# Tuning an antibody against ribosomal silencing factor RsfS

The target is RsfS from unclassified Elusimicrobiota: MRAGPSFFRKAAVAAARGASAKKADGILVFDLTRSQGSVADYVCVMSGNSSVHLRALREAVEEELDRLELSPVHRDGMGSARWSVLDYGGLMVHILRDEDRDFYSLERLWGDARTVSWKAPRKTGRAGKK

The starting antibody Fv, with heavy (HC) and light (LC) chains each numbered sequentially: VH: EVQLVESGGGVVQPGGSLRLSCAASGFTFSQYNMHWVRQAPGKGLEWVSVILYNSGKKYYADSVKGRFSISRDDSKNSLYLQMNSLRTEDTALYYCAKREPLPSPSSSFYSVALDVWGQGTTVTVSS VL: QSVLTQPPSASGTPGQRVTISCSGSSSLFGGNPINWYQQLPGTAPKLLIYSDTDRLSGVPDRFSGSKSGTSASLAISGLQSEDEADYYCAAVDKSHRIVFGGGTKLTVL

Predicted complex (target, then binder):
Amino acid sequence: MRAGPSFFRKAAVAAARGASAKKADGILVFDLTRSQGSVADYVCVMSGNSSVHLRALREAVEEELDRLELSPVHRDGMGSARWSVLDYGGLMVHILRDEDRDFYSLERLWGDARTVSWKAPRKTGRAGKK
Amino acid sequence: EVQLVESGGGVVQPGGSLRLSCAASGFTFSQYNMHWVRQAPGKGLEWVSVILYNSGKKYYADSVKGRFSISRDDSKNSLYLQMNSLRTEDTALYYCAKREPLPSPSSSFYSVALDVWGQGTTVTVSS
Amino acid sequence: QSVLTQPPSASGTPGQRVTISCSGSSSLFGGNPINWYQQLPGTAPKLLIYSDTDRLSGVPDRFSGSKSGTSASLAISGLQSEDEADYYCAAVDKSHRIVFGGGTKLTVL
Repeated sequence: MRAGPSFFRKAAVAAARGASAKKADGILVFDLTRSQGSVADYVCVMSGNSSVHLRALREAVEEELDRLELSPVHRDGMGSARWSVLDYGGLMVHILRDEDRDFYSLERLWGDARTVSWKAPRKTGRAGKK
Repeated sequence: EVQLVESGGGVVQPGGSLRLSCAASGFTFSQYNMHWVRQAPGKGLEWVSVILYNSGKKYYADSVKGRFSISRDDSKNSLYLQMNSLRTEDTALYYCAKREPLPSPSSSFYSVALDVWGQGTTVTVSS
Repeated sequence: QSVLTQPPSASGTPGQRVTISCSGSSSLFGGNPINWYQQLPGTAPKLLIYSDTDRLSGVPDRFSGSKSGTSASLAISGLQSEDEADYYCAAVDKSHRIVFGGGTKLTVL
């Protein structure tokens, strides 16, 4: 039985935060739960500047989602050093080079979808409880 | 209805210059990557150039790099190709083409698909 | 230089199945989707198949695409006289350039 969209929203946020800690470029989370014909509920897109950076992003995402007991199907485009996809069913995570992201205009596929706010609220002295 | 109409073709001597135009209608031109593709008489298709809508980056075939310049004017829904230092081998029908981000139910990866083409404008380079 | 190789011609009779091949280097085929275009005589090309196997809306299901290793194929079943056209495969190389095959002229006998 597939987990519901609210679980995959949580997974997408966790993936985005993990990637942010590794300095991913341009992290976007698209909400496809209102989109016709979509297989995934959410898509997370991010980019980096080298093959080493892309590997670090992939590992960070995998580590966060392993804590949620999610394991991906790995898919690669243009060779694994330039574009990786982690397919969790209800969530897809795209990790690619900055220049390939621009060339393929990947976000255009989901240009009409709403985005998900994934950044944690900043802690202030008044709102800093766990 | 999406339409692309090329113009500006003609006959020119080797070493000459020509500027092609492509008028777009039926879609929000400023949100699409645009391409030029050419076809020499009796020959196959040869990709020439692309201009990206977001970054404005331009890519060229090796055969035209340094001689051709792609540009766009989003306020006029128009794509251009400035062709300098023309050679006889540049003789071709020049097509304007629109790239469409197409959903793929069978793939996680995005292809570069040219879904709408104009009818082309003919460039003849001869002495 | 990246090259996609197609046979220059193919033929069949109405009702037959015909296959048009497209081959290239492993670097061009490795993870790069293949598209197919049809060009009817005297007209601009039009997209048939994208992402190896996906038909554009309105393309009959008798057109199908496949890819394996360093080869891709366009198959046309139930061949009809209106299928007489030139067919091109295409891919994007690592330098962000579209590479077209040389084209295959399909004759319906």

All structures here are computed, and each effect comes from comparing predicted interfaces rather than from measurement.

## Trial 1

The predicted outcome of HC L52→I with HC L102→E is a loss against the starting design, which remains the template (the best design so far). In CDR-H2, HC L52 rests against target D102 and F103, whereas isoleucine reaches only F103. In CDR-H3, HC L102 grazes target L109, and glutamate finds no stable partner. Either the altered shape or the added charge could be responsible.

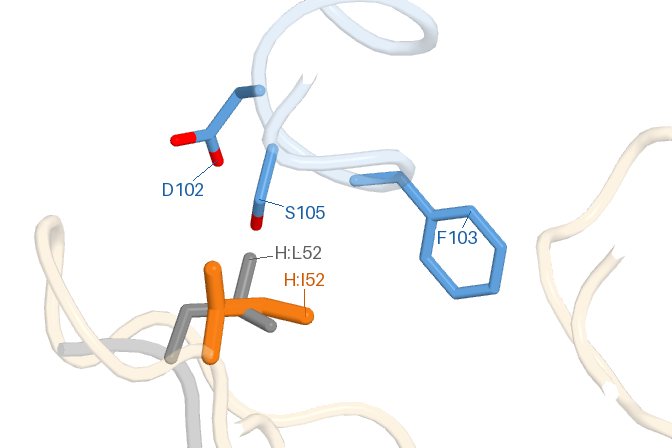
HC L52→I near target D102, F103 and S105, with the old side chain gray, the new one orange and target residues blue. In every panel, a dashed line is a polar contact in that particular model; the text counts only contacts that most of the models share.

## Trial 2

With HC S55→D and LC K94→V, predicted affinity falls sharply. HC S55 hydrogen-bonds to target D102, while LC K94 in CDR-L3 only brushes target R82. The variant cannot be placed reliably on the target. Repulsion between aspartates is plausible, though the valine may also contribute.

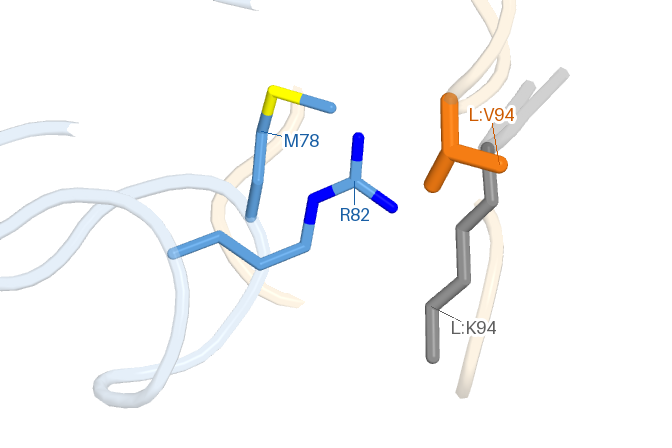
LC K94→V, overlaid on the template's pose, with target M78 and R82.

## Trial 3

LC H96→N is predicted to be strongly affinity-lowering. This CDR-L3 histidine lies against target E99 and F103 and hydrogen-bonds to target D100. With asparagine, the binding pose becomes uncertain. An amide can still hydrogen-bond, so the ring's size and shape probably matter.

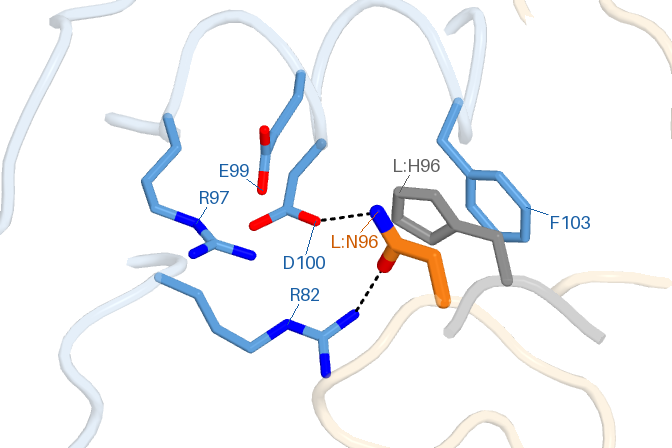
LC H96→N with target R82, R97, E99, D100 and F103.

## Trial 4

Put simply, HC L52→T is expected to make the binder stick much less tightly. No dependable pose emerges. Threonine is shorter and more polar than leucine, and probably covers target F103 poorly. Like the isoleucine tried earlier, it also branches close to the backbone.

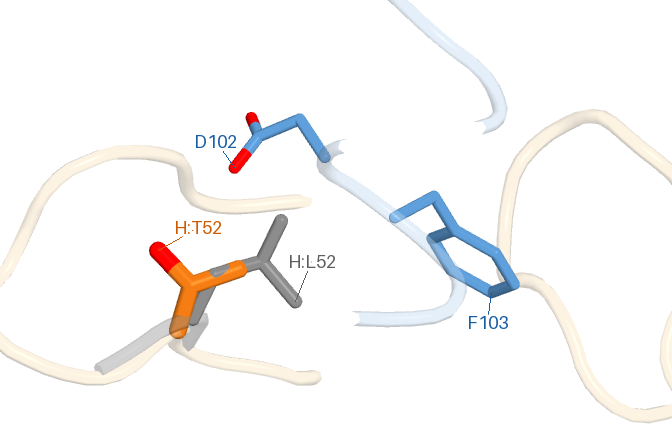
HC L52→T, overlaid on the template's pose, with target D102 and F103.

## Trial 5

For LC H96→Q, the computed call is far worse. Glutamine reaches farther than asparagine, yet the pose is again unresolved. Neither amide replaces histidine, suggesting that this site wants a ring that can both meet target F103 and hydrogen-bond to target D100.

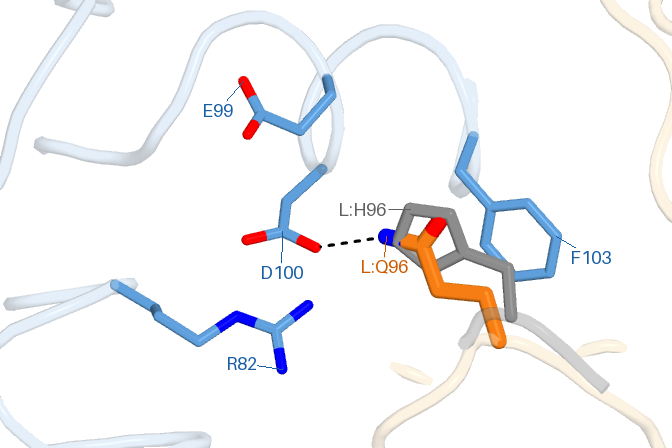
LC H96→Q with target R82, E99, D100 and F103.

## Trial 6

Predicted affinity following HC R99→M turns out higher, and this variant becomes the template. The CDR-H3 arginine hydrogen-bonds to the backbone of target F103, whereas methionine packs against that residue. HC N33 takes over the backbone bond, releasing target S105, which HC Y53 now touches. Although HC Y59 and V112 lose contact with target F103, a flexible nonpolar chain seems to suit this aromatic neighborhood better than a charge.

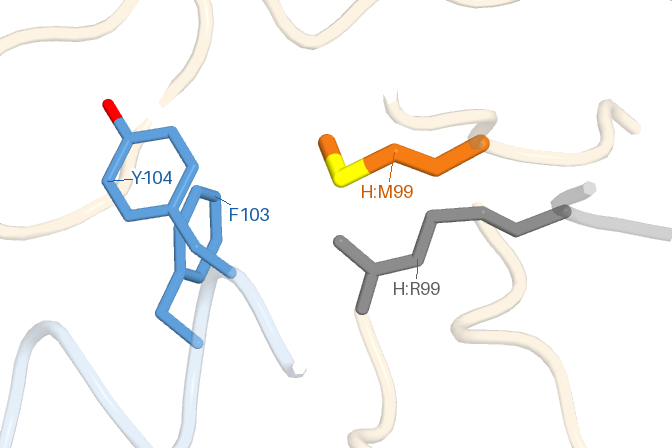
HC R99→M with target F103 and Y104.

## Trial 7

The predicted outcome of HC Y53→G with HC P105→S is a wash, so the template stays. Glycine gives up the tyrosine's packing on target S105 and R108, but neighboring HC N54 gains hydrogen bonds to target S105 and the D102 backbone, perhaps compensating. HC position 105 has no lasting target contact in either form.

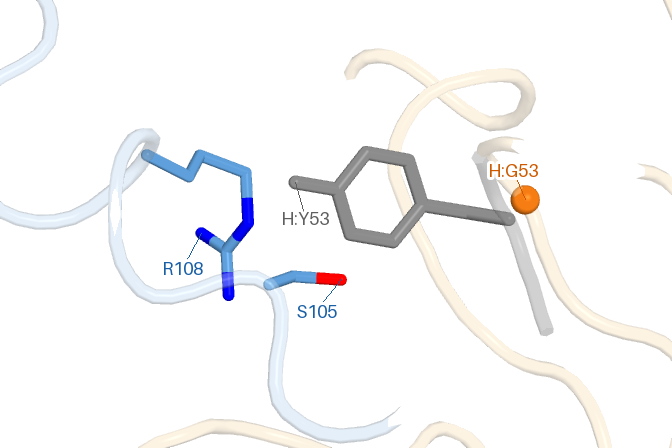
HC Y53→G with target S105 and R108.

## Trial 8

With HC L52→I and LC G31→M, modelled affinity falls. Isoleucine keeps the contacts with target D102 and F103 this time. In CDR-L1, methionine turns a glancing approach into packing on target M78 and G79, with a backbone hydrogen bond to M78. These contacts do not explain the loss, though both variants carrying HC L52→I fare worse.

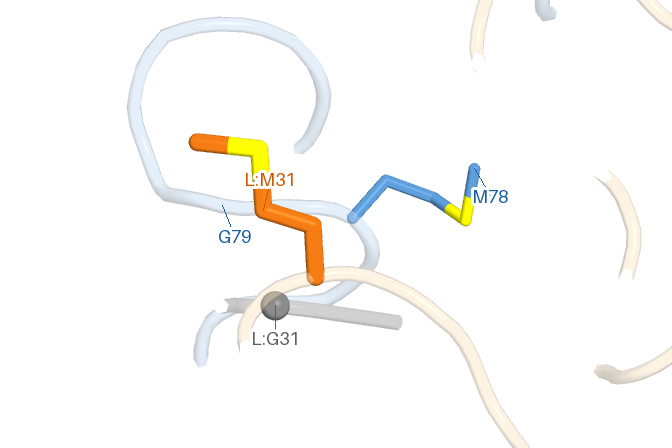
LC G31→M with target M78 and G79.

## Trial 9

HC Q31→Y with HC M99→Y is predicted to lower affinity greatly. HC Q31, in CDR-H1, packs against target R108 and hydrogen-bonds to it through the backbone, while HC M99 meets target F103. The variant has no trustworthy pose. Either bulky ring might crowd its site.

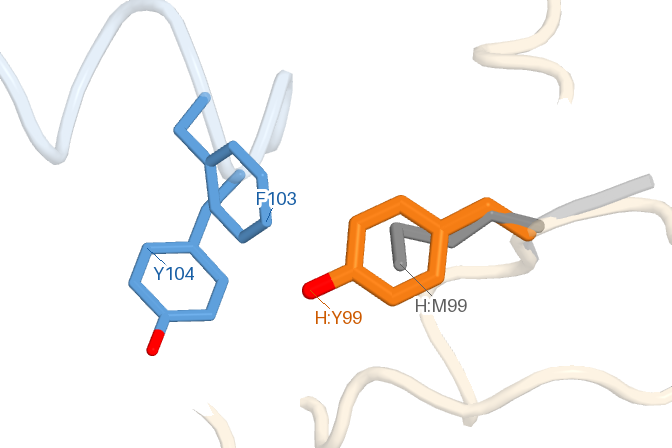
HC M99→Y with target F103 and Y104.

## Trial 10

HC N33→G with LC D93→Y should, by prediction, loosen the binder's grip considerably. Glycine removes the CDR-H1 side chain that bonds to the target F103 backbone, and tyrosine adds bulk where LC D93 merely skims target R82. No convincing pose remains. The missing hydrogen bond is a reasonable suspect, but is not tested alone.

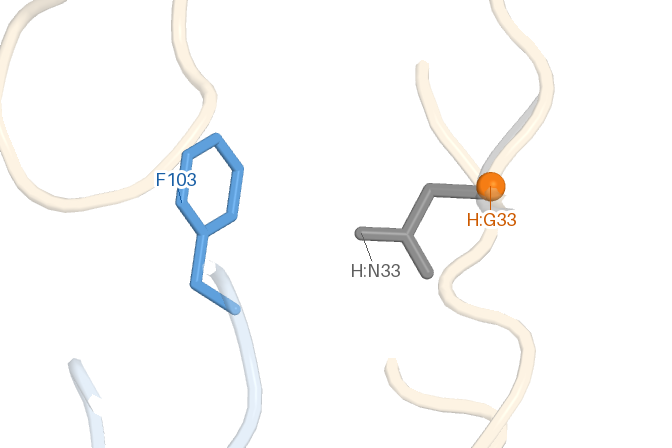
HC N33→G, overlaid on the template's pose, with target F103.

## Trial 11

For HC S55→N with LC K94→W, the computed call is worse. Asparagine preserves the hydrogen bond to target D102, and HC N54 adds one to that residue's backbone. Tryptophan lies against target R82, and its backbone bonds to target R97. HC Y53 loses contact with target R108, but the contacts offer no clear explanation overall.

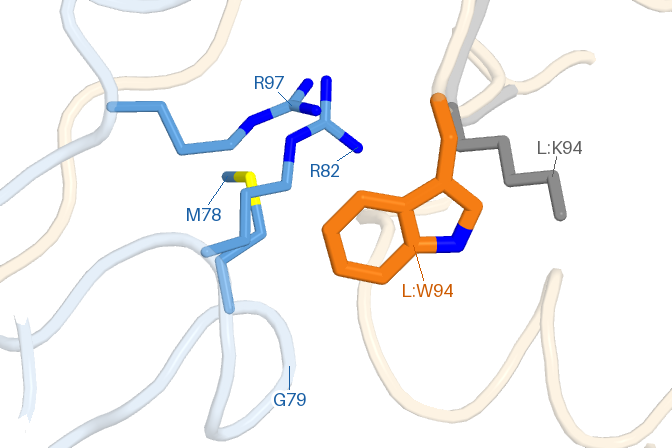
LC K94→W with target M78, G79, R82 and R97.

## Trial 12

Predicted affinity following HC S108→H and HC F109→M is about unchanged, and neither is kept. Both CDR-H3 positions face the target's strands. Histidine keeps serine's backbone bond to target D76 and contact with M92, trading the other D76 bond and V85 packing for a bond to target D87 and packing on H74. Methionine retains phenylalanine's contacts with target D76, G77, W83 and V85, but not M78. Gains and losses may cancel.

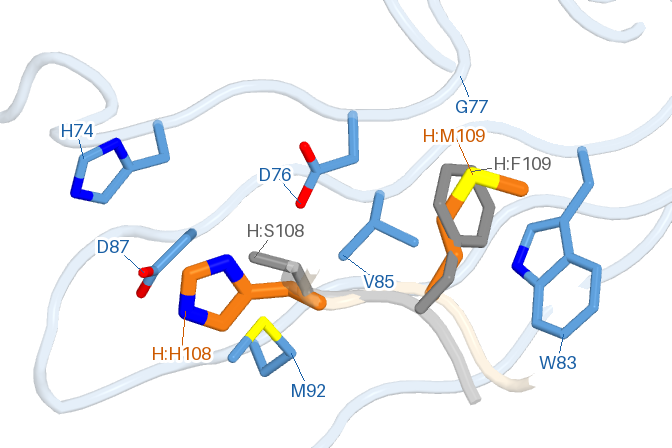
HC S108→H and F109→M with target H74, D76, G77, W83, V85, D87 and M92.

## Trial 13

The predicted outcome of HC S108→P with HC Y110→P is a gain, and both enter the template. HC P108 gives up serine's hydrogen bonds to target D76 and sits against target R75 and V85. HC P110 keeps tyrosine's contacts with target L106 and L109, exchanging target W110 for W83. Prolines may stiffen CDR-H3 in a shape that fits this largely nonpolar surface, though their separate contributions are unknown.

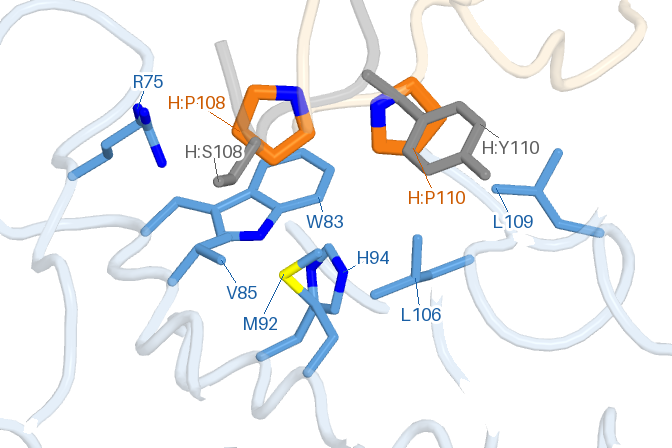
HC Y110→P and S108→P with target R75, W83, V85, M92, H94, L106 and L109.

## Trial 14

With HC Y32→F and HC N54→V, modelled affinity holds roughly steady, and the template stands. Phenylalanine loses tyrosine's hydrogen bond to target R108 but still packs against it, suggesting the hydroxyl is dispensable. HC position 54 stays at the fringe of target D102 with either side chain.

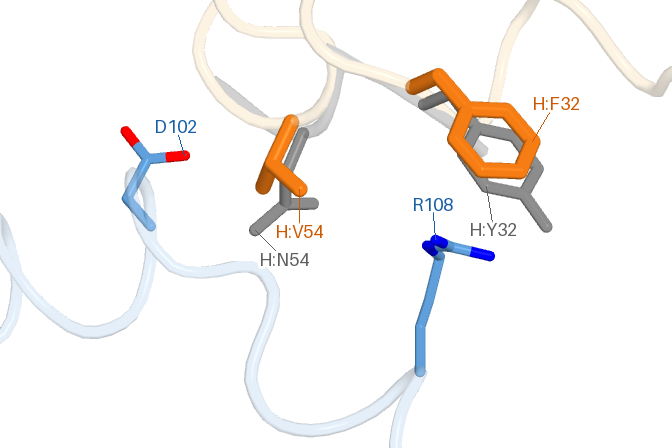
HC Y32→F and N54→V with target D102 and R108.

## Trial 15

HC L102→V with LC K94→D is predicted to be affinity-lowering. Valine, like leucine, hardly reaches target L109. Aspartate replaces lysine's backbone bond to target R82 with packing and a salt bridge, and its backbone bonds to target R97. The contacts leave the loss unexplained, a reminder that a new salt bridge guarantees nothing.

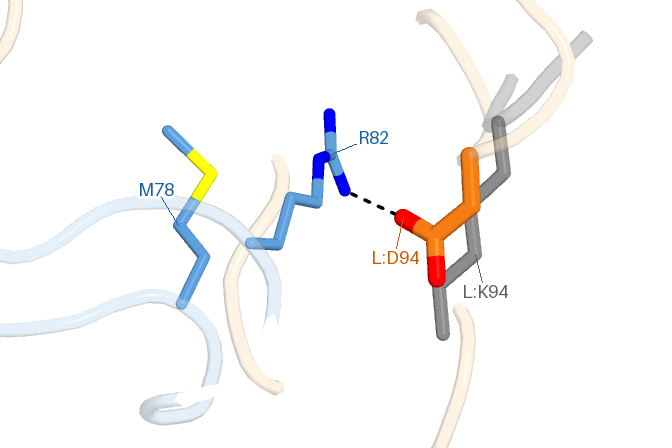
LC K94→D with target M78 and R82.

## Trial 16

HC P101→V with LC I98→F is expected to make the binder stick more tightly, and both join the template. In CDR-H3, proline contacts target L109, while valine also reaches target R108. Adjacent HC E100 forms a salt bridge with that arginine as HC Y32 loses its hydrogen bond to it, and LC K94 gains packing on target R82. Removing proline may let the loop settle against the helix. LC position 98 makes no stable target contact either way, but could help indirectly.

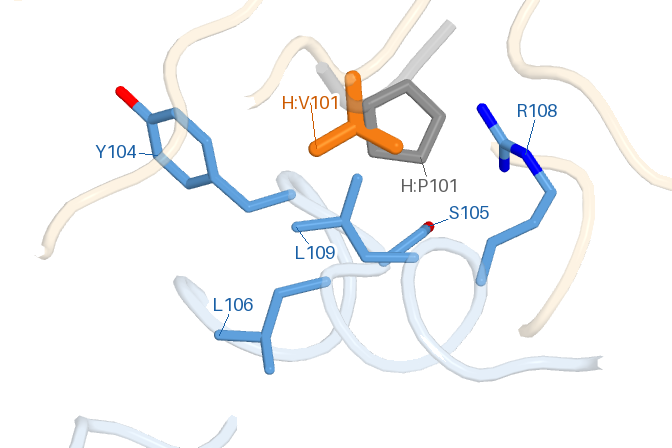
HC P101→V with target Y104, S105, L106, R108 and L109.

## Trial 17

For HC F109→I, the computed call is worse. Isoleucine still meets target G77, W83 and V85, but not R75 or D76. Elsewhere, HC V101 loses target R108, HC P103 loses target L109, and LC G31 loses its backbone bond to target M78. A shorter, branched side chain probably cannot span this surface, and may unsettle the surrounding loops.

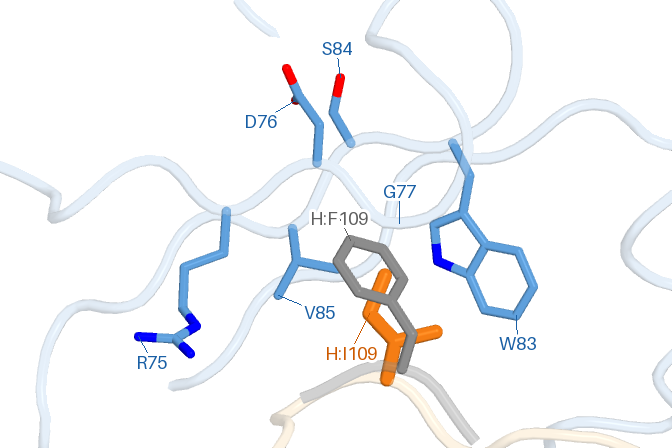
HC F109→I with target R75, D76, G77, W83, S84 and V85.

## The final design and what RsfS wants

The best design is the template from trial 16, carrying HC R99→M, P101→V, S108→P and Y110→P, plus LC I98→F. Its interface is confidently modelled, and it is predicted to bind far better than the starting design.

Its sequence is: VH: EVQLVESGGGVVQPGGSLRLSCAASGFTFSQYNMHWVRQAPGKGLEWVSVILYNSGKKYYADSVKGRFSISRDDSKNSLYLQMNSLRTEDTALYYCAKMEVLPSPSSPFPSVALDVWGQGTTVTVSS VL: QSVLTQPPSASGTPGQRVTISCSGSSSLFGGNPINWYQQLPGTAPKLLIYSDTDRLSGVPDRFSGSKSGTSASLAISGLQSEDEADYYCAAVDKSHRFVFGGGTKLTVL

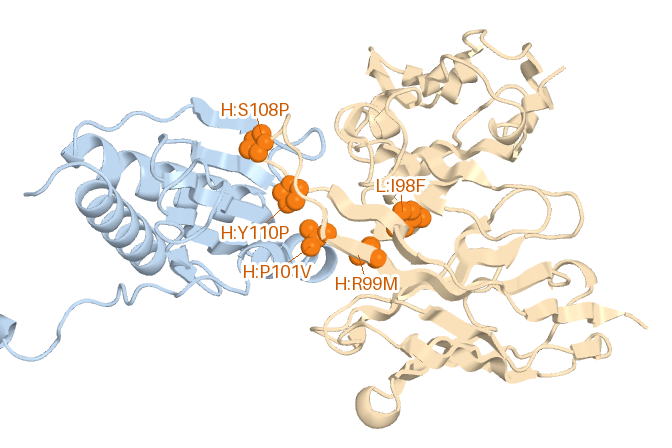
The final complex, with the target pale blue, the binder pale orange and side chains that differ from the start as orange spheres.

Around the target's helical F103, the predictions favor leucine at HC 52, methionine at HC 99 and histidine at LC 96, which also bonds to target D100. Small polar side chains, HC N33 and S55, supply hydrogen bonds to the target F103 backbone and to target D102.

Along the target's strands, the predictions favor a long or broad nonpolar residue at HC 109, covering target W83 and V85, flanked by prolines at HC 108 and 110. Phenylalanine suits HC 109, and methionine is tolerated alongside HC H108. Target R108 and L109 are met by HC V101, with HC E100 pairing with the arginine.

The predictions argue against amides at LC 96, threonine at HC 52 and isoleucine at HC 109. Paired changes also cast doubt on isoleucine at HC 52, aspartate at HC 55, glycine at HC 33, tyrosine at HC 99 and replacing LC K94. Extra contacts at the light-chain edge bring no predicted benefit in the variants that alter LC 31 or 94, so the fit around target F103 and along CDR-H3 deserves priority.